Fitting a nanobody to a helical patch on a ubiquitin-like protein

The site on this ubiquitin-like protein mixes exposed hydrophobic side chains with charged ones, mostly on helices. A binder has to cover the greasy surface without crowding it, while leaving nearby charges paired or in water. All structures and binding changes here came from prediction, and none was measured at the bench.

Target: MITAKTSSGFEIELDENIFRKDTELTEAMVFLDTDASGKCLFTAINHLLGPEGKKRLYEHLRTPEGTVALDDLAKAFGELVSCIKDGKNSASSPT

Starting nanobody: QVQLVESGGGLVQPGGSLRLSCAASGFELSDYWVYWVRQAPGKGPEWLSHMEPDEDDTKYTDSVKGRFTISRDNAKNTLYLQMNSLKPDDTAVYYCVAIDLENVFGSYWGQGTQVTVSS

Computed backbone of the complex, before any changes:
Amino acid sequence: MITAKTSSGFEIELDENIFRKDTELTEAMVFLDTDASGKCLFTAINHLLGPEGKKRLYEHLRTPEGTVALDDLAKAFGELVSCIKDGKNSASSPT
Amino acid sequence: QVQLVESGGGLVQPGGSLRLSCAASGFELSDYWVYWVRQAPGKGPEWLSHMEPDEDDTKYTDSVKGRFTISRDNAKNTLYLQMNSLKPDDTAVYYCVAIDLENVFGSYWGQGTQVTVSS
Repeated sequence: MITAKTSSGFEIELDENIFRKDTELTEAMVFLDTDASGKCLFTAINHLLGPEGKKRLYEHLRTPEGTVALDDLAKAFGELVSCIKDGKNSASSPT
Repeated sequence: QVQLVESGGGLVQPGGSLRLSCAASGFELSDYWVYWVRQAPGKGPEWLSHMEPDEDDTKYTDSVKGRFTISRDNAKNTLYLQMNSLKPDDTAVYYCVAIDLENVFGSYWGQGTQVTVSS
């Protein structure tokens, strides 16, 4: 488990091995850039965070109008994923 | 300039084999998540397989599991897909894709290589 933190101040414990364990997460990630519907982003968020983590992220990002902006979700997801890469890449591998 | 170039496609009979290559330039494949994706005529793209940067885990979609093998040669900066027991349903354009986890919304795609499985 690693502690991941976004620029907006959201903090959560993530399984740094999740990409080995969850093929649906990694499948959704290959299409994030090209999926105009946004379904792949929502799938990836569900699998990365689980139901409780997703609920916490949505409440963190919720506007006073009661909505959660798609670009806020996308930014947070990208930042959380990069925390996993930083943890793996900083572990010991010379590259 | 980041570039991915697929090669090795062609016409093959059912039951045959092909080995696809994806040569990368402008970045180190070992630092990226790498994928094989295919698109059959008239269908949406389909994820087939991927490798993580550390090469310990490979994953496959059910339809290719046991028949296709993803591999990487870091010295040649090249990704491979060994395809065995090919079926007509494997006919598609095959793409390699690279993703940096620090920029998951900016994927790199090759131009694709055509594989045709027909008698």

Numbering runs sequentially along each chain, without an antibody scheme. Every change was made in the nanobody, and each mutant was built on and compared with the incumbent, the best design up to that point.

The first mutant, E52→G, removed a CDR2 glutamate that formed salt bridges with the target's R20 and K88. The result was a large predicted gain, and it became the incumbent. Glycine made no steady contact, but the pose shifted. The binder's D100 and L101 left target K85, while its V2, E28 and D31 reached target P94, S92 and N89, respectively. The glutamate may have held the nanobody in a less favorable orientation, despite its attractive charge pairing.

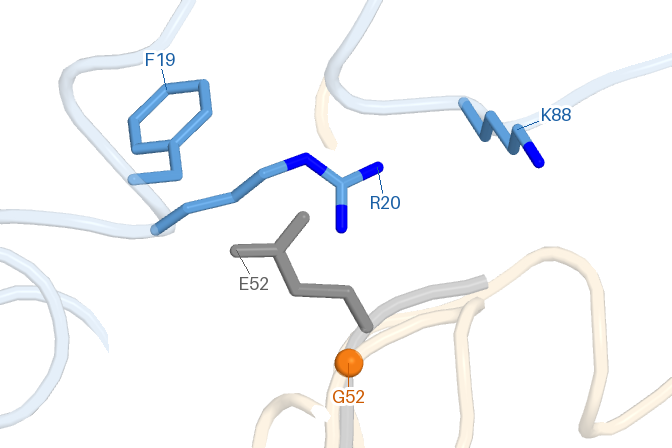
E52→G with target F19, R20 and K88; close-ups show the old side chain in gray, the new one in orange and target residues in blue. Throughout, dashed lines are the polar contacts of just the one model drawn; the description keeps to bonds found in a majority of the models.

Y35→H changed a CDR1 tyrosine that lay against target T26 and V30 and hydrogen-bonded to the T26 backbone. Predicted binding was essentially unchanged, so the incumbent stayed. Histidine kept only the V30 contact, while the binder's H50 settled against T26, perhaps compensating.

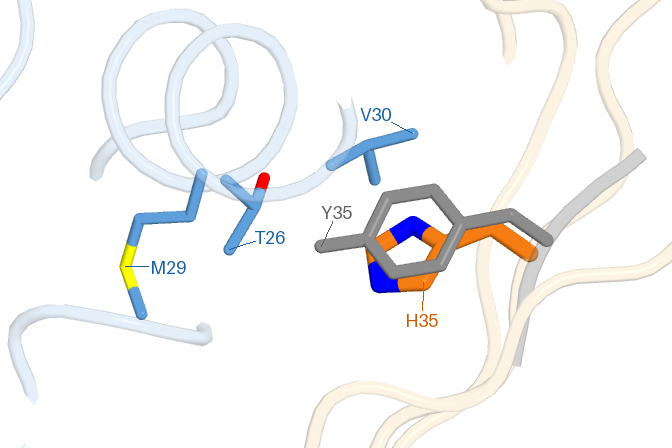
Y35→H with target T26, M29 and V30.

Y32→R, E102→I and F105→L came together. In CDR1, Y32 had rested on target N89; in CDR3, E102 had grazed target S82 and N89, and F105 had packed against target L32 and A74. A large predicted loss followed, with no reliable pose. Shrinking the phenylalanine could have loosened a hydrophobic contact, but the changes cannot be separated.

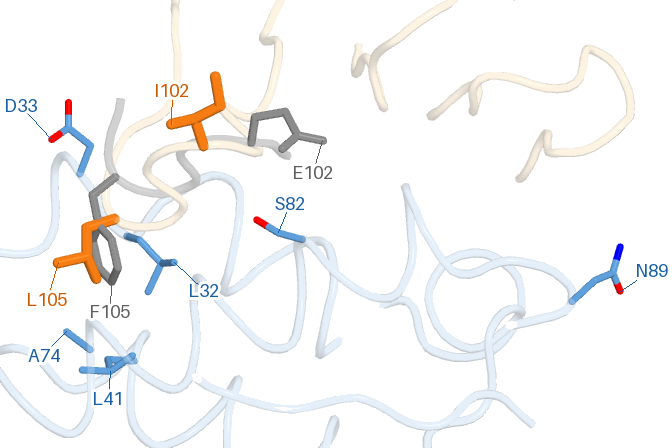
F105→L and E102→I with target L32, A74, S82 and N89.

V104→Y replaced the CDR3 valine nestled against target L32, F77 and V81. The predicted loss was large, and the complex could not be placed with confidence. A tyrosine ring was probably too bulky for that space.

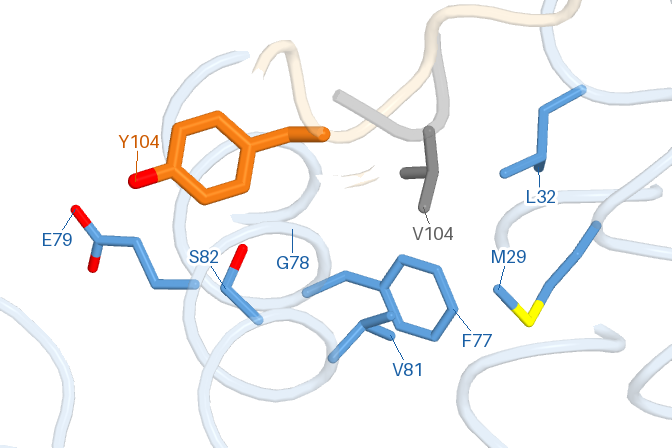
V104→Y with target L32, F77, G78 and V81.

V104→S put a small hydroxyl side chain at the same hydrophobic spot. This too brought a large predicted loss and no dependable pose. Bulk could not explain it; serine presumably offered too little nonpolar surface.

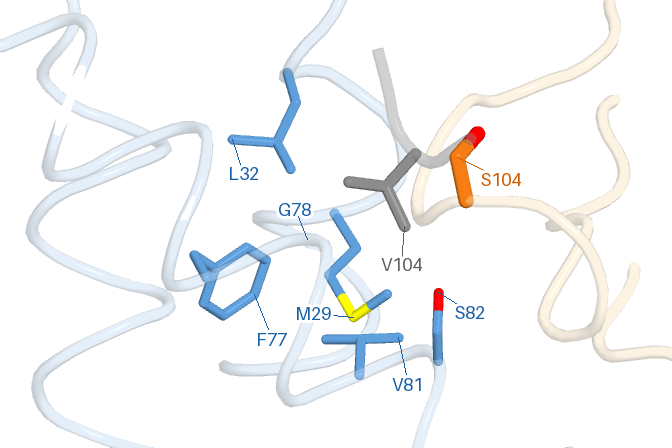
V104→S with target L32, F77 and V81.

The next mutant combined E28→T, Y32→K and G52→S. The binder's E28 and Y32 had touched target S92 and N89, while G52 had no steady partner. The prediction hardly moved, and the incumbent was retained. Neither new CDR1 residue held a contact, serine only brushed target R20, and the binder's E102 gained a salt bridge to target K85. The CDR1 contacts with the target's tail therefore looked dispensable.

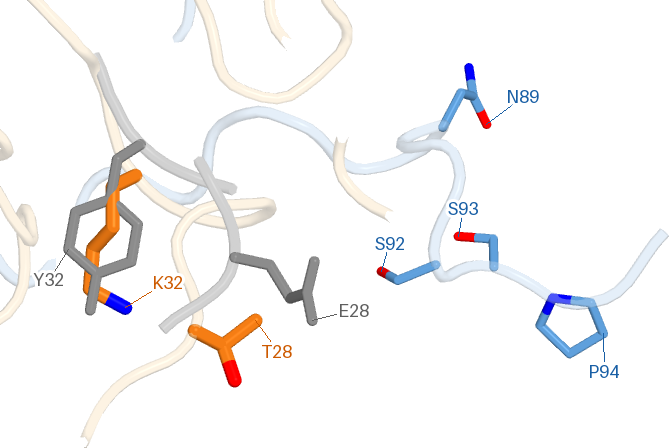
Y32→K and E28→T with target N89, S92 and P94.

Y35→V returned to the tyrosine lying over target T26 and V30. It gave a predicted gain and became the incumbent. Valine kept the V30 contact without the hydrogen bond to T26, and the binder's H50 picked up target T23. A compact, branched side chain may have let the surfaces seat better than either ring had.

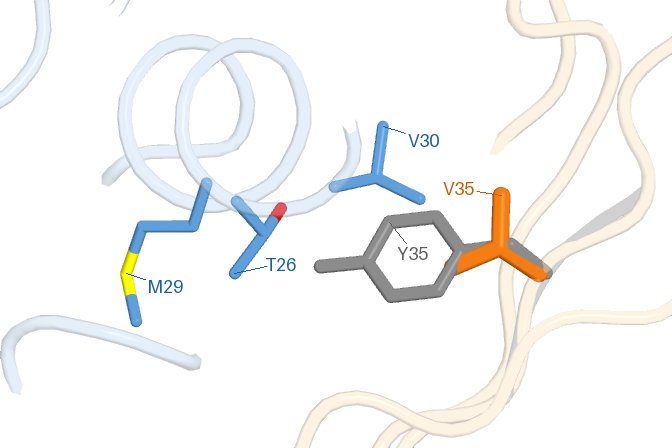
Y35→V with target T26, M29 and V30.

W33→D changed a CDR1 tryptophan that packed against target F19 and R20 and hydrogen-bonded to the backbone of target G87. The outcome was a large predicted loss, leaving no credible pose. Aspartate might in principle pair with arginine, but it probably could not replace the broad indole surface.

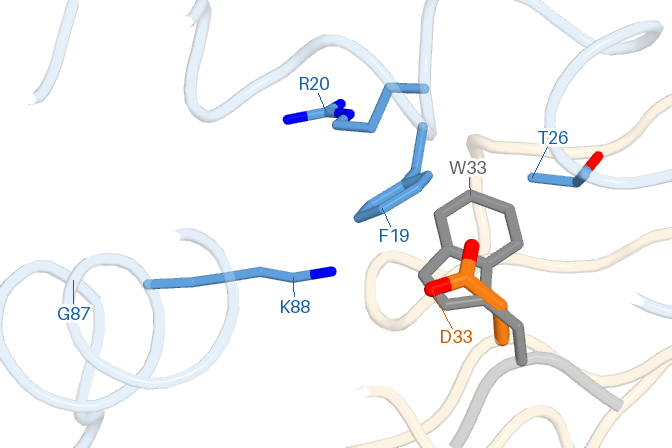
W33→D with target F19, R20 and G87.

V35→I, V97→A and S107→G were made at once. Both valines had pressed on target V30, and S107, in CDR3, had just reached target D33. This mutant suffered a large predicted loss and had no trustworthy pose. Enlarging one neighbor of V30 while trimming another may have spoiled the fit, though no single change could be blamed.

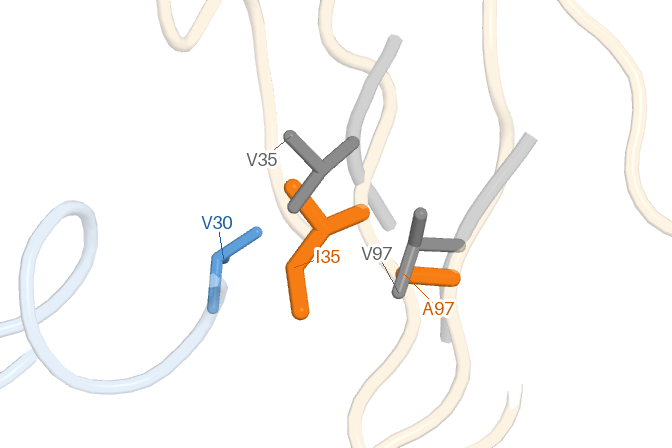
V35→I and V97→A with target V30.

V35→I was then combined with F105→L and S107→T, altering the residues facing target V30, L32 and A74, and D33, respectively. Again the predicted loss was large and the pose uncertain. V35→I and F105→L had each now appeared in different losing combinations, which cast suspicion on both, but neither was tested alone.

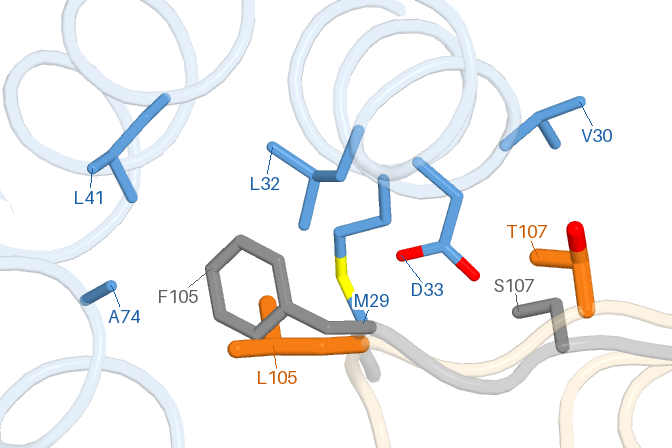
F105→L and S107→T with target L32, D33 and A74.

F27→L, Y32→F and V35→T all fell in CDR1, where the old residues had skimmed target P94, rested on N89 and packed against V30, respectively. Together they produced a predicted gain, and all were carried forward in the new incumbent. The leucine and phenylalanine made no steady target contact, while threonine, shaped much like valine, stayed on V30. The binder's H50 lost target T23. These contacts did not explain the gain or single out its source.

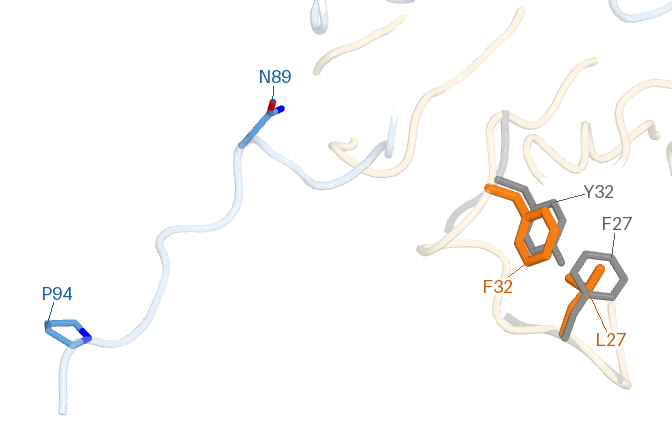
Y32→F and F27→L with target N89 and P94.

V104→G removed the side chain that met target L32, F77 and V81. A large predicted loss resulted. Glycine held no contact, and although the binder's F105 reached F77, its W47 lost target F31 and its H50 lost a hydrogen bond to target T26. Taken with tyrosine and serine, this suggested that the position needed a modestly sized hydrophobic side chain.

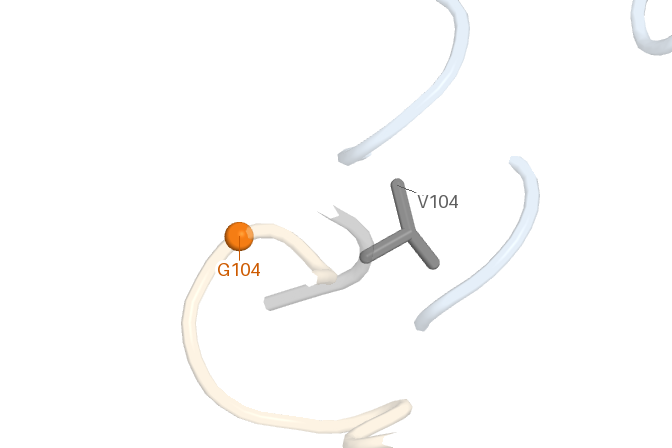
V104→G, with the old binder laid onto the new pose and no target residue near enough to draw.

K59→Y changed a CDR2 lysine in glancing contact with target R20 and T23. It registered a predicted loss and was dropped. Yet tyrosine packed against both residues and hydrogen-bonded to the R20 backbone, so the added contacts gave no account of the outcome.

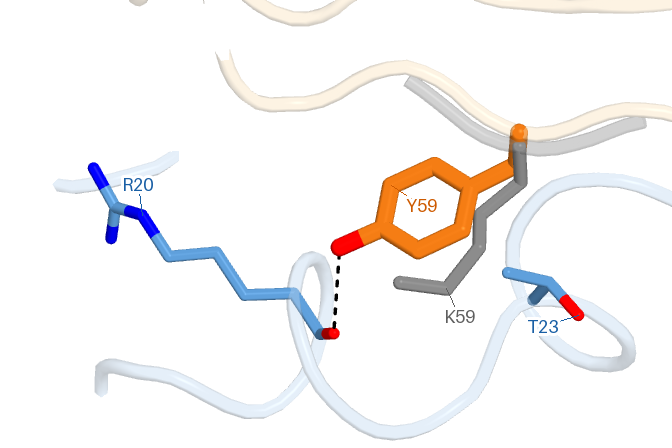
K59→Y with target R20 and T23.

V97→L lengthened a residue at the base of CDR3 that sat against target V30. The predicted loss was large. Leucine only skimmed V30, and the pose shifted: the binder's W33 moved from target R20 to T26 and M29, its D54 replaced D57 as the salt-bridge partner of R20, and its H50 lost the hydrogen bond to T26. The longer side chain probably did not fit the existing arrangement.

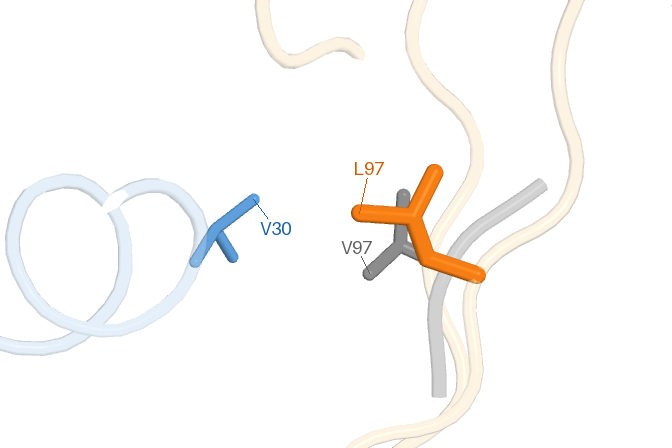
V97→L with target V30.

W33→V, L101→H and F105→V altered hydrophobic contacts across the site. W33 had covered target F19 and R20, L101 target F19 and V81, and F105 target L32 and A74. The combination led to a large predicted loss without a reliable pose. Reduced nonpolar coverage was a plausible cause, though each change's share was unknown.

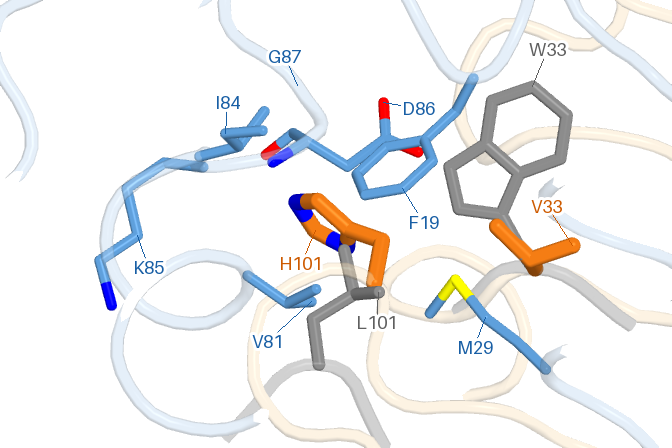
L101→H and W33→V with target F19, M29 and V81, the mutant laid onto the earlier design's pose.

I99→N put an amide where a CDR3 isoleucine had packed against target M29 and V30. It caused a large predicted loss. Asparagine made only faint contact with them, and the pose shifted, with the binder's W33 again leaving target R20 and its H50 losing target T26. A polar group was likely a poor partner for these nonpolar side chains.

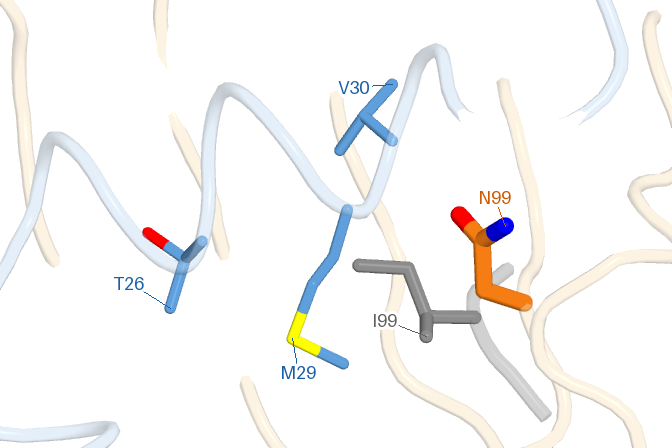
I99→N with target T26, M29 and V30.

The best design overall carried F27→L, Y32→F, Y35→T and E52→G. It represented a large predicted gain over the start, although its modeled interface was only moderately confident.

Final nanobody: QVQLVESGGGLVQPGGSLRLSCAASGLELSDFWVTWVRQAPGKGPEWLSHMGPDEDDTKYTDSVKGRFTISRDNAKNTLYLQMNSLKPDDTAVYYCVAIDLENVFGSYWGQGTQVTVSS

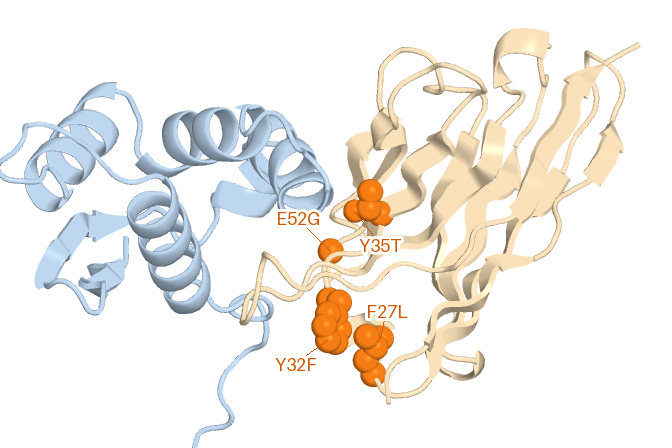
The final complex, with the target pale blue, the binder pale orange and side chains that differ from the start as orange spheres.

For this target, the predictions favor closely fitted hydrophobic coverage. In the binder, that means a broad aromatic at 33 against target F19 and R20, valine at 104 against target L32, F77 and V81, and valine at 97 and isoleucine at 99 around target V30. Binder position 35 did best with compact, branched valine or threonine, and position 52 with glycine, or serine in one combination. L101 and F105 look worth keeping, though they were changed only in groups. The framework's V37, P45, W47 and W109 covered target F31, while the binder's H50 hydrogen-bonded to target T26 and its D57 paired with target R20; none of these was varied.

The predictions argue against small or polar replacements in the hydrophobic core, extra bulk at binder positions 97 and 104, and tyrosine at 59. They also caution against keeping a residue for its salt bridges alone, since removing those of the binder's E52 came with the one large predicted gain.